The target is a DUF222 domain-containing protein from Pseudoclavibacter.

Target sequence: MSPDIVAARDALHIARLMRAEYLLGVNDAVLTIDDVIRSSRQPARSPLRRIQLRQLLMAQTGTGPKGADLTIERMFDLLELRRPPKRPTIAWLLDERAGGVRLRAFLDARTTSSEPPWPQWPYETTRGKSQ

Starting binder: SFEDILRELEEYKRELLAKIENPEDRAQFEYGFEDFREKLERARSRGIPEDMIREILERQMGKFQRAYEEMERARRRAAQ

The predicted pose of the binder on its target:
Amino acid sequence: MSPDIVAARDALHIARLMRAEYLLGVNDAVLTIDDVIRSSRQPARSPLRRIQLRQLLMAQTGTGPKGADLTIERMFDLLELRRPPKRPTIAWLLDERAGGVRLRAFLDARTTSSEPPWPQWPYETTRGKSQ
Amino acid sequence: SFEDILRELEEYKRELLAKIENPEDRAQFEYGFEDFREKLERARSRGIPEDMIREILERQMGKFQRAYEEMERARRRAAQ
């Protein structure tokens, strides 16, 4: 196997590992999906741009396939897309040619719910009107 | 450094817990701090950049403060 093929294979493994580690961070609730989107803008973190929006949404505890699909469908409705992409990625979301409208629609399509500050929190949580 | 981040977390933890007299409430917050520390250590081991970890710490300290205020409100309502 040539050195060029070995280097390309290693780069693919590193990219896959980065995506997996960030998605695990979302699943652990240490990262938000917004953290991942923001990080993907950095050149060193460009492999994150290949993450599908469905994967990103499903990484959140409590969001299953149905919830992720409904969010994406709502985003497409807000954008009035007649032929939406089948597997939108963060790269598609951040495409400069769209002028930021895709990111805005994604933010608006997300259902925000009250989340406890840590597991098993017993007190009533007031949803985040004050940041 | 990551050790500075952990030191800042421990200092904040100590300060907040000192305000909590009820032992069951204090135990709740101790669990919350331990849960977060474990998540922070996992984030570091996953290669999350230190400046991002500092943002995560700042955000979580805000969550601890709001949780304390929610606990105080809940205790006041129960006392009425």

All structures and binding effects described here come from calculation, not from experiment.

What happens if we make the edit K39→R in the binder's second helix? Computed binding goes down. Lysine lies against the target's D28 and V30, but with arginine the binder cannot be placed reliably. The charge is unchanged, so the broader tip of arginine may be a poor fit. The starting binder remains our working design.

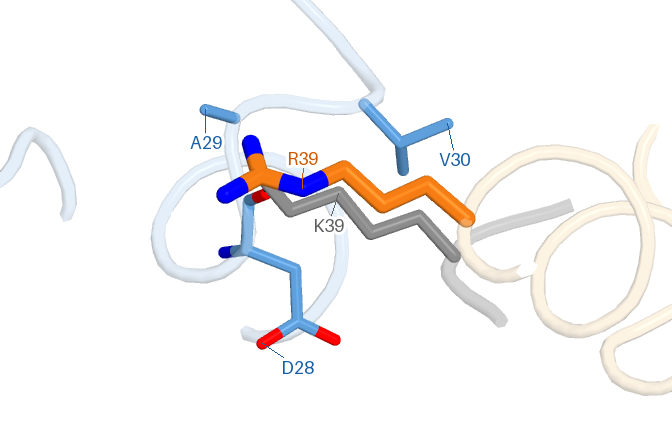
K39→R beside target D28, A29 and V30, with the old side chain gray, the new one orange and the target's residues blue. In every panel, a dashed line is a polar contact in that particular model; a bond that most other predictions lack is treated as absent in the text.

How does R59→Y, in the third helix, fare? It scores below the working design. Arginine forms a salt bridge with target D35 while sitting near the like charge of target R38. The tyrosine variant has no trustworthy placement, so we can only guess that its hydroxyl-tipped ring is hard to accommodate there.

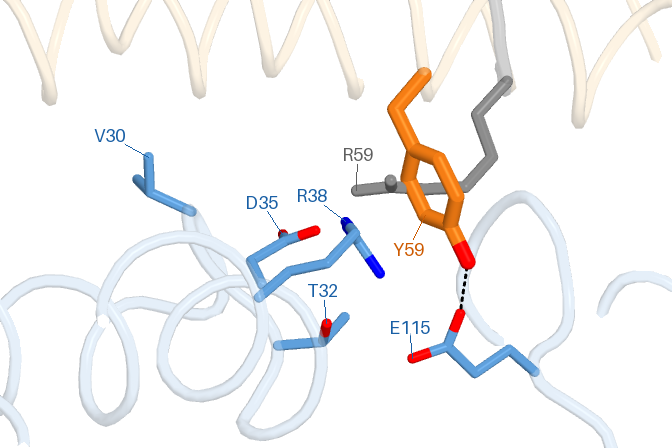
R59→Y with target V30, T32, D35, R38 and E115.

Farther along that helix, what does A74→S do? Computed binding holds about level, and alanine stays. Alanine rests on target Y123, whereas serine finds no lasting partner, and binder E70 also loses its contact with target T125. These contacts seem to contribute little.

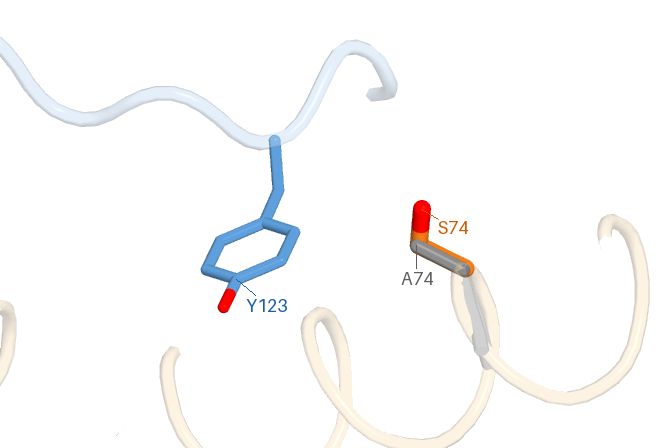
A74→S next to target Y123.

What if we reverse a charge with K39→E? The calculation disfavors it. Lysine's contacts with target D28 and V30 give way to an uncertain binding arrangement. Repulsion between the new glutamate and target D28 is plausible, although the arginine step suggests that charge is not the whole story.

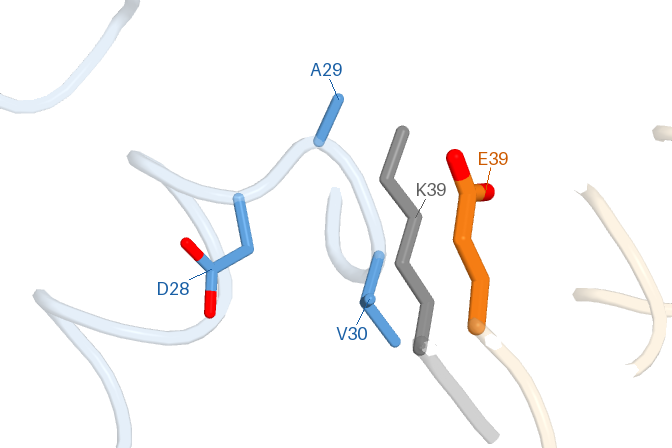
K39→E near target D28, A29 and V30.

And a neutral, polar side chain, with R59→Q? Computed binding drops, and the model cannot settle where the binder sits. Glutamine escapes the repulsion from target R38 but gives up the salt bridge to target D35, perhaps without offering enough nonpolar surface in exchange.

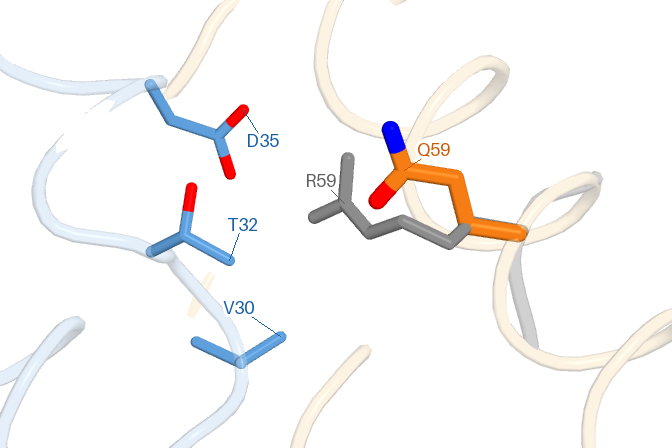
R59→Q in an overlay of the two designs, with target V30, T32 and D35.

What comes of turning an acid into its amide, with E55→Q in the third helix? This step scores below the working design. Glutamate pairs with target R38, and the glutamine variant yields no dependable complex. Since the two side chains are nearly the same shape, the negative charge probably matters at this stage.

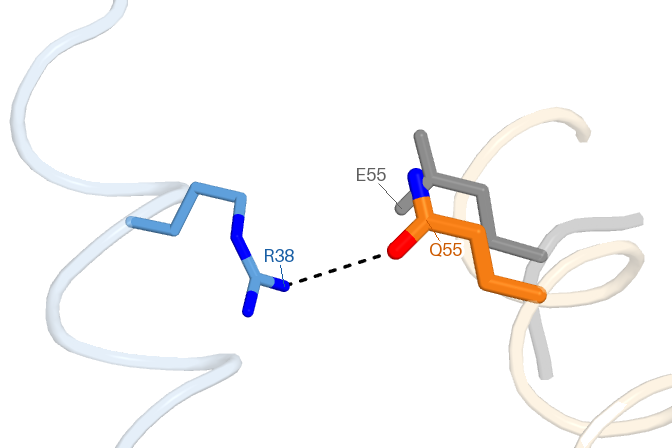
E55→Q beside target R38.

How does the third helix take the charge reversal K63→E? Computed binding is essentially unchanged, so we keep lysine. Neither side chain holds a steady contact with the target in this design, which may explain the indifference. Binder Q28 gains a hydrogen bond to target W118, with no evident benefit.

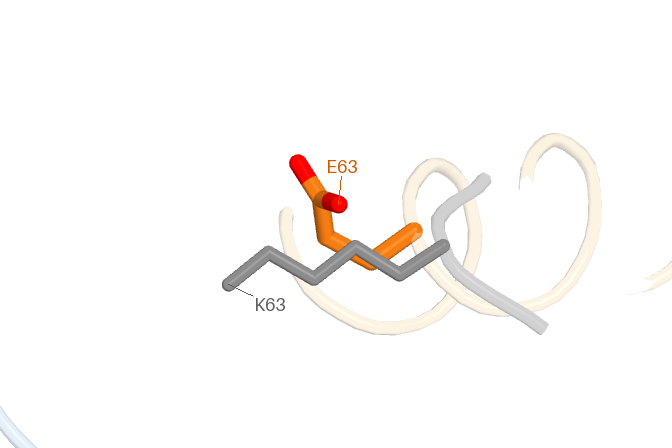
K63→E, with no target residue near enough to draw.

What about an aromatic ring in the second helix, with K39→F? It is disfavored by the calculation, and the binder's position becomes doubtful. Positive, negative and aromatic replacements have now all fallen short. Lysine's slim, flexible chain may be what lets it lie along target V30 while bringing a positive charge near target D28.

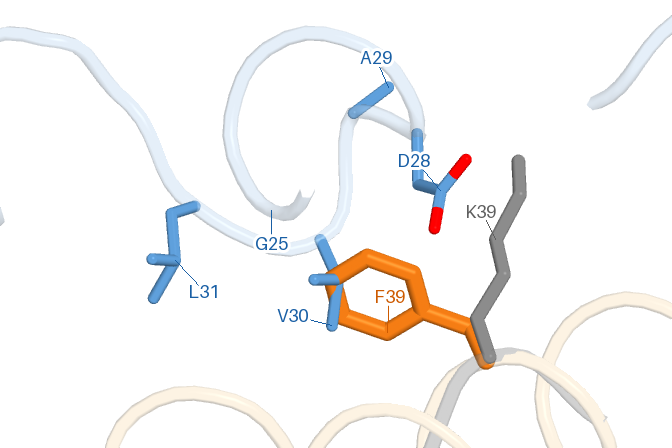
K39→F in an overlay of the two designs, with target G25, D28, A29, V30 and L31.

What does removing a hydroxyl do, with Y31→F in the second helix? The variant scores about even with the working design, and tyrosine stays. Both rings lie against target W118 and P119, which suggests that the ring makes the contact and the hydroxyl adds little.

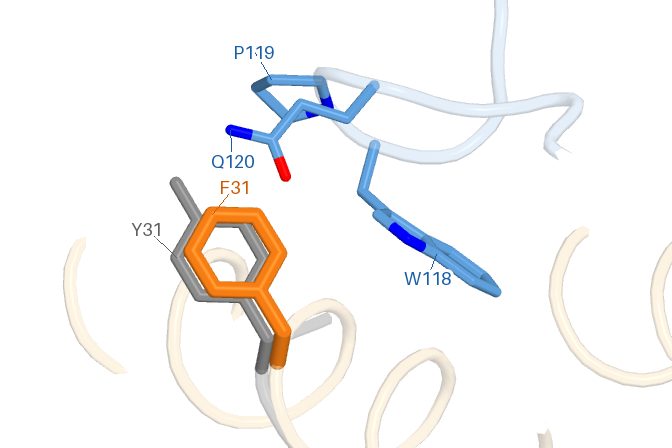
Y31→F with target W118, P119 and Q120.

Where does R59→F take us? Computed binding goes up, and this becomes the working design. The salt bridge to target D35 is gone, as is the repulsion from target R38, and the ring now lies against both residues and target L31. Charged side chains have carbon stems, and a nonpolar ring can make use of them. Tyrosine's poorer result suggests that a hydroxyl on that ring is unwelcome.

The wider interface shifts too. Binder K39 reaches target A29, and binder P49 and M52 meet target E21. Binder Y31 leaves target P119, binder A43 leaves target V30, and binder R42 loses its salt bridge to target D28, so the gain may not be purely local.

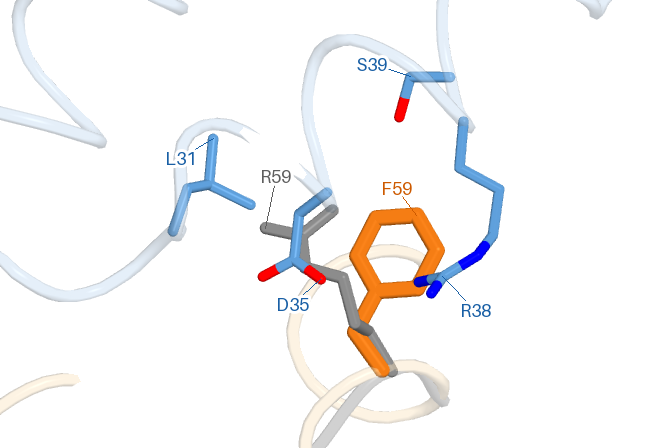
R59→F in an overlay of the two designs, with target L31, D35, R38 and S39.

What follows from E70→I, later in the third helix? Computed binding falls sharply, and no reliable complex emerges. Glutamate only grazes target W121, Y123 and E124, so its contacts do not explain a loss this large.

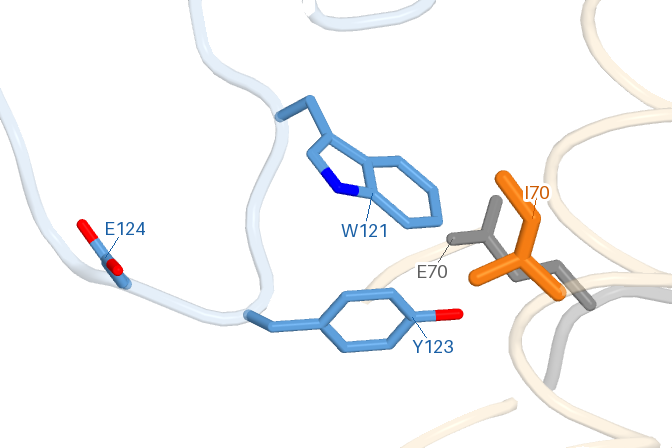
E70→I near target W121, Y123 and E124.

How about Q60→Y, in the same helix? It scores far below the working design. Glutamine donates a hydrogen bond to the backbone of target P117, while the tyrosine variant cannot be positioned with confidence. A large, rigid ring probably cannot reproduce that bond and may crowd its neighbors.

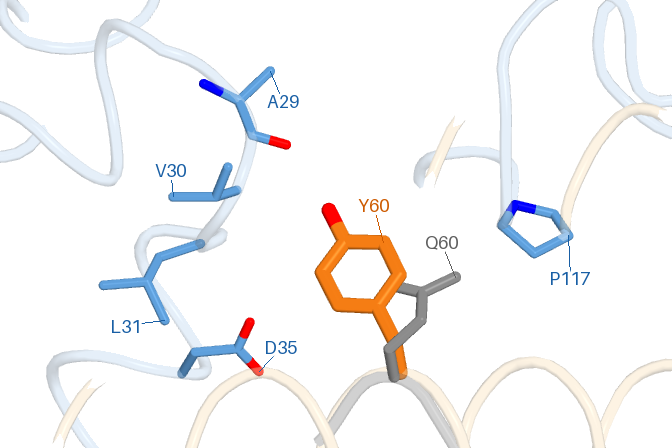
Q60→Y in an overlay of the two designs, with target A29, V30, L31, D35 and P117.

What if we shorten a third-helix side chain, with I56→A? The calculation favors it, and the edit joins the working design. Alanine touches target V30 and L31, just as isoleucine does. In addition, binder F36 and A43 now meet target V30, and binder Y31 returns to target P119. A smaller residue here may let the second helix settle closer to the target.

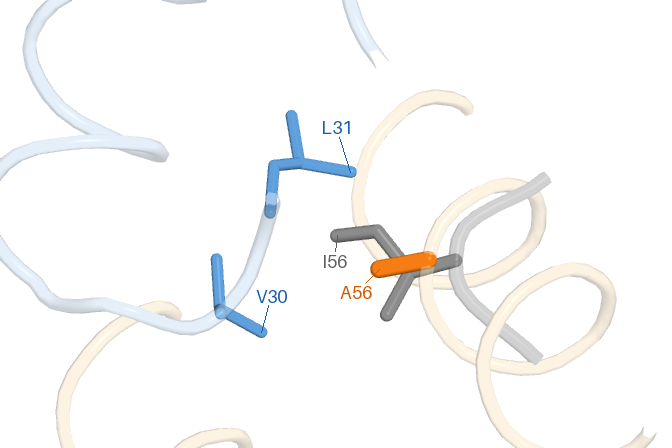
I56→A beside target V30 and L31.

What does exchanging one base for another do, with K63→R? Computed binding rises, and we carry arginine forward. By this stage lysine has a salt bridge to target D35. Arginine keeps it and also leans on target P117, though it comes near the positive target R38. Binder Q60 regains its hydrogen bond to the backbone of target P117, while binder Y31 slips off target P119. Arginine's long reach and flat tip may let it serve the acid and the proline at once.

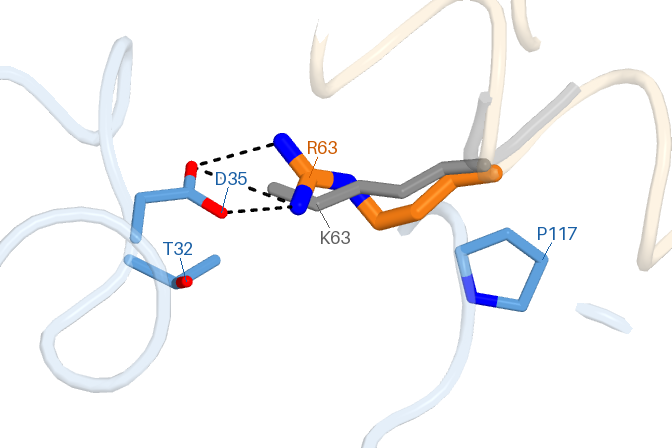
K63→R with target T32, D35 and P117.

What happens in a binder loop, with N22→F? The calculation has no real preference, and asparagine stays. Neither residue engages the target steadily, so the ring apparently has nothing to bind. Elsewhere, binder R46 parts from target L24 and binder A74 from target Y123, at no clear cost.

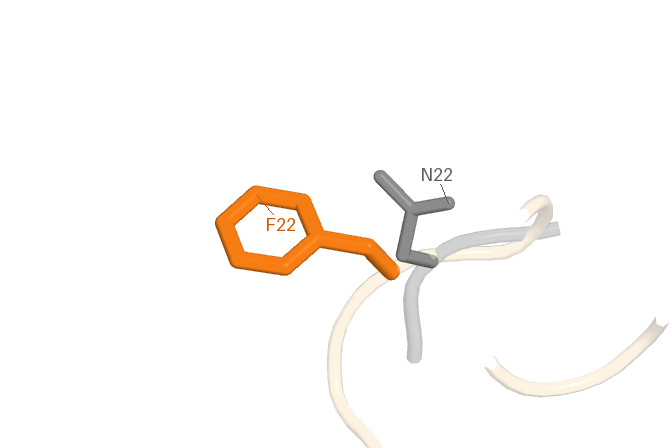
N22→F, with no target residue within drawing range.

And E72→L, on the third helix? Computed binding stays about where it is, and the edit is set aside. This position has no lasting target contact with either side chain. The hydrogen bond from binder Q60 to target P117 disappears, which suggests that losing this bond alone would not account for the large drop with Q60→Y.

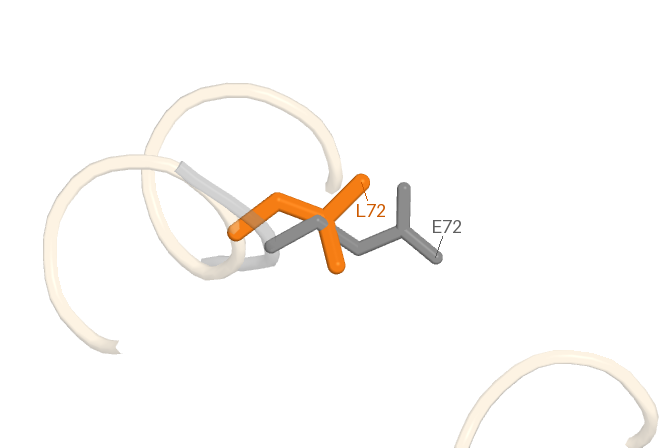
E72→L, with no target residue close enough to show.

Now that its neighbors have changed, how does F59→R compare? It scores below the working design, so phenylalanine stays. In place of the ring's contacts with target L31, D35 and R38, arginine makes a salt bridge to D35, a hydrogen bond to the backbone of target V30 and a contact with target T32.

Binder K39 moves from target A29 and V30 to target D28, binder R42 pairs with that same acid, and binder R46 trades its packing against it for target E21. The added polar bonds look attractive, but such groups must shed water to pair up, and the ring's packing appears to be worth more.

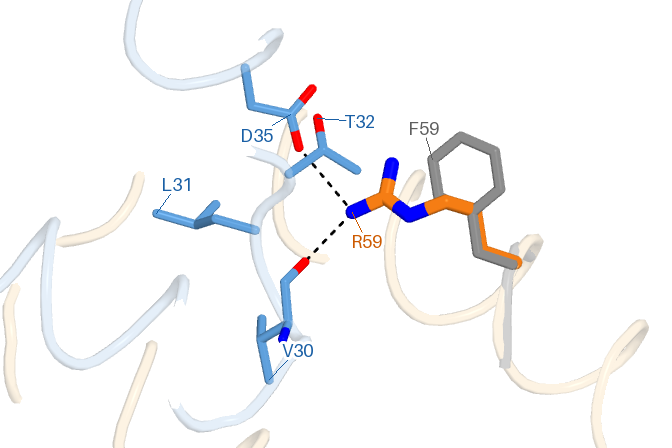
F59→R in an overlay of the two designs, with target V30, L31, T32 and D35.

Near the end of the third helix, what does R77→H change? The two designs score about alike, and arginine is retained. Neither side chain has a steady partner on the target, and the loss of binder R46's contact with target L24 again seems to matter little.

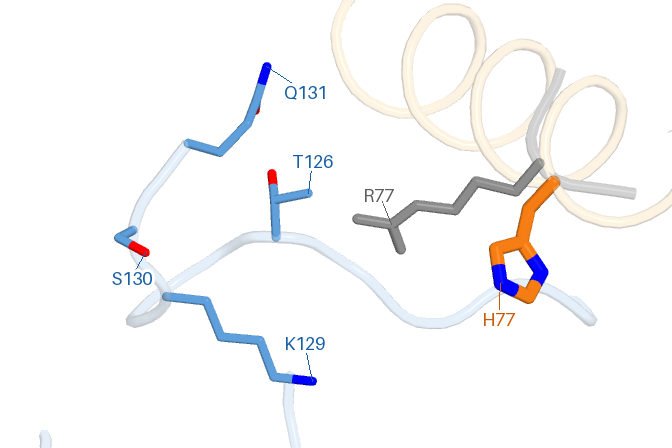
R77→H with target T126, K129, S130 and Q131.

What comes of moving a side chain's branch point, with I53→L in the third helix? Computed binding goes up, and leucine enters the working design. Isoleucine has no steady target contact, and leucine only brushes target V30, but binder L40 now rests on that valine as well. The benefit may be indirect, through the way the binder's helices fit together.

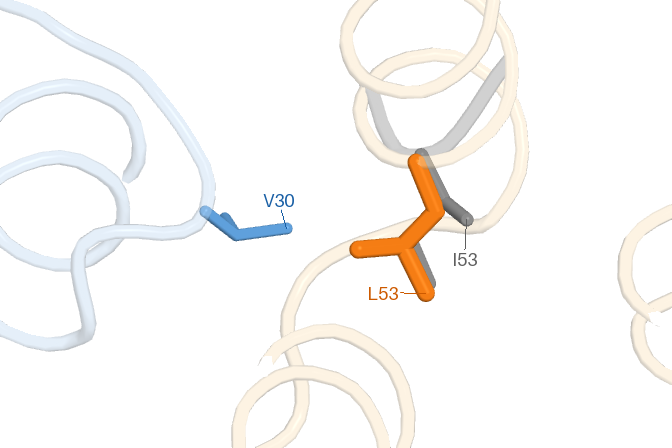
I53→L near target V30.

The best design overall carries I53→L, I56→A, R59→F and K63→R. It scores far above the starting binder in computed binding, and its interface is predicted with confidence.

Final binder: SFEDILRELEEYKRELLAKIENPEDRAQFEYGFEDFREKLERARSRGIPEDMLREALEFQMGRFQRAYEEMERARRRAAQ

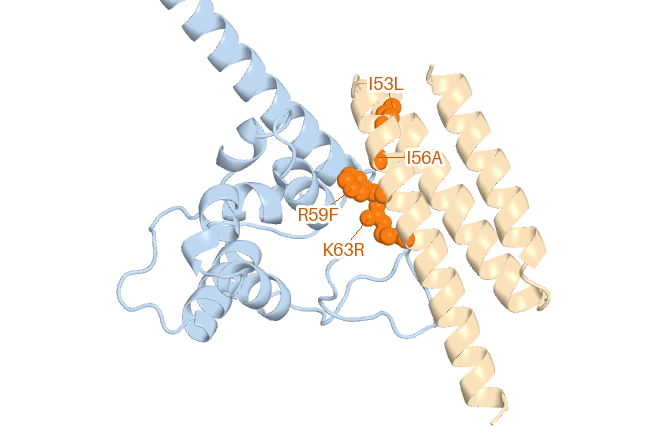
The whole final complex, with the target pale blue, the binder pale orange and the side chains that differ from the start as orange spheres.

So what does this target want from a binder? The predictions favor close nonpolar packing around target V30 and L31. Binder F36, K39, L40, A43 and A56 surround the valine, and the preferred choices are lysine at 39, a small side chain at 56 and leucine nearby at 53. Over target D35 and R38, they favor a plain aromatic ring at binder position 59, with arginine at 63 supplying the salt bridge. Glutamate is favored over glutamine at binder position 55, though that comparison comes from the starting design, and in the final model it hydrogen-bonds to target Y22 and S39.

A second patch, around target P117, W118, P119 and W121, is covered by binder F29, Y31, F64 and A67, with hydrogen bonds from binder Q28 and Q60. Among those nonpolar positions only 31 is tested, and either ring serves.

The calculation disfavors arginine, glutamate or phenylalanine at binder position 39, and tyrosine, glutamine or arginine at 59. It objects most strongly to tyrosine at 60 and isoleucine at 70, while the edits tried at 22, 72, 74 and 77 leave predicted binding about the same.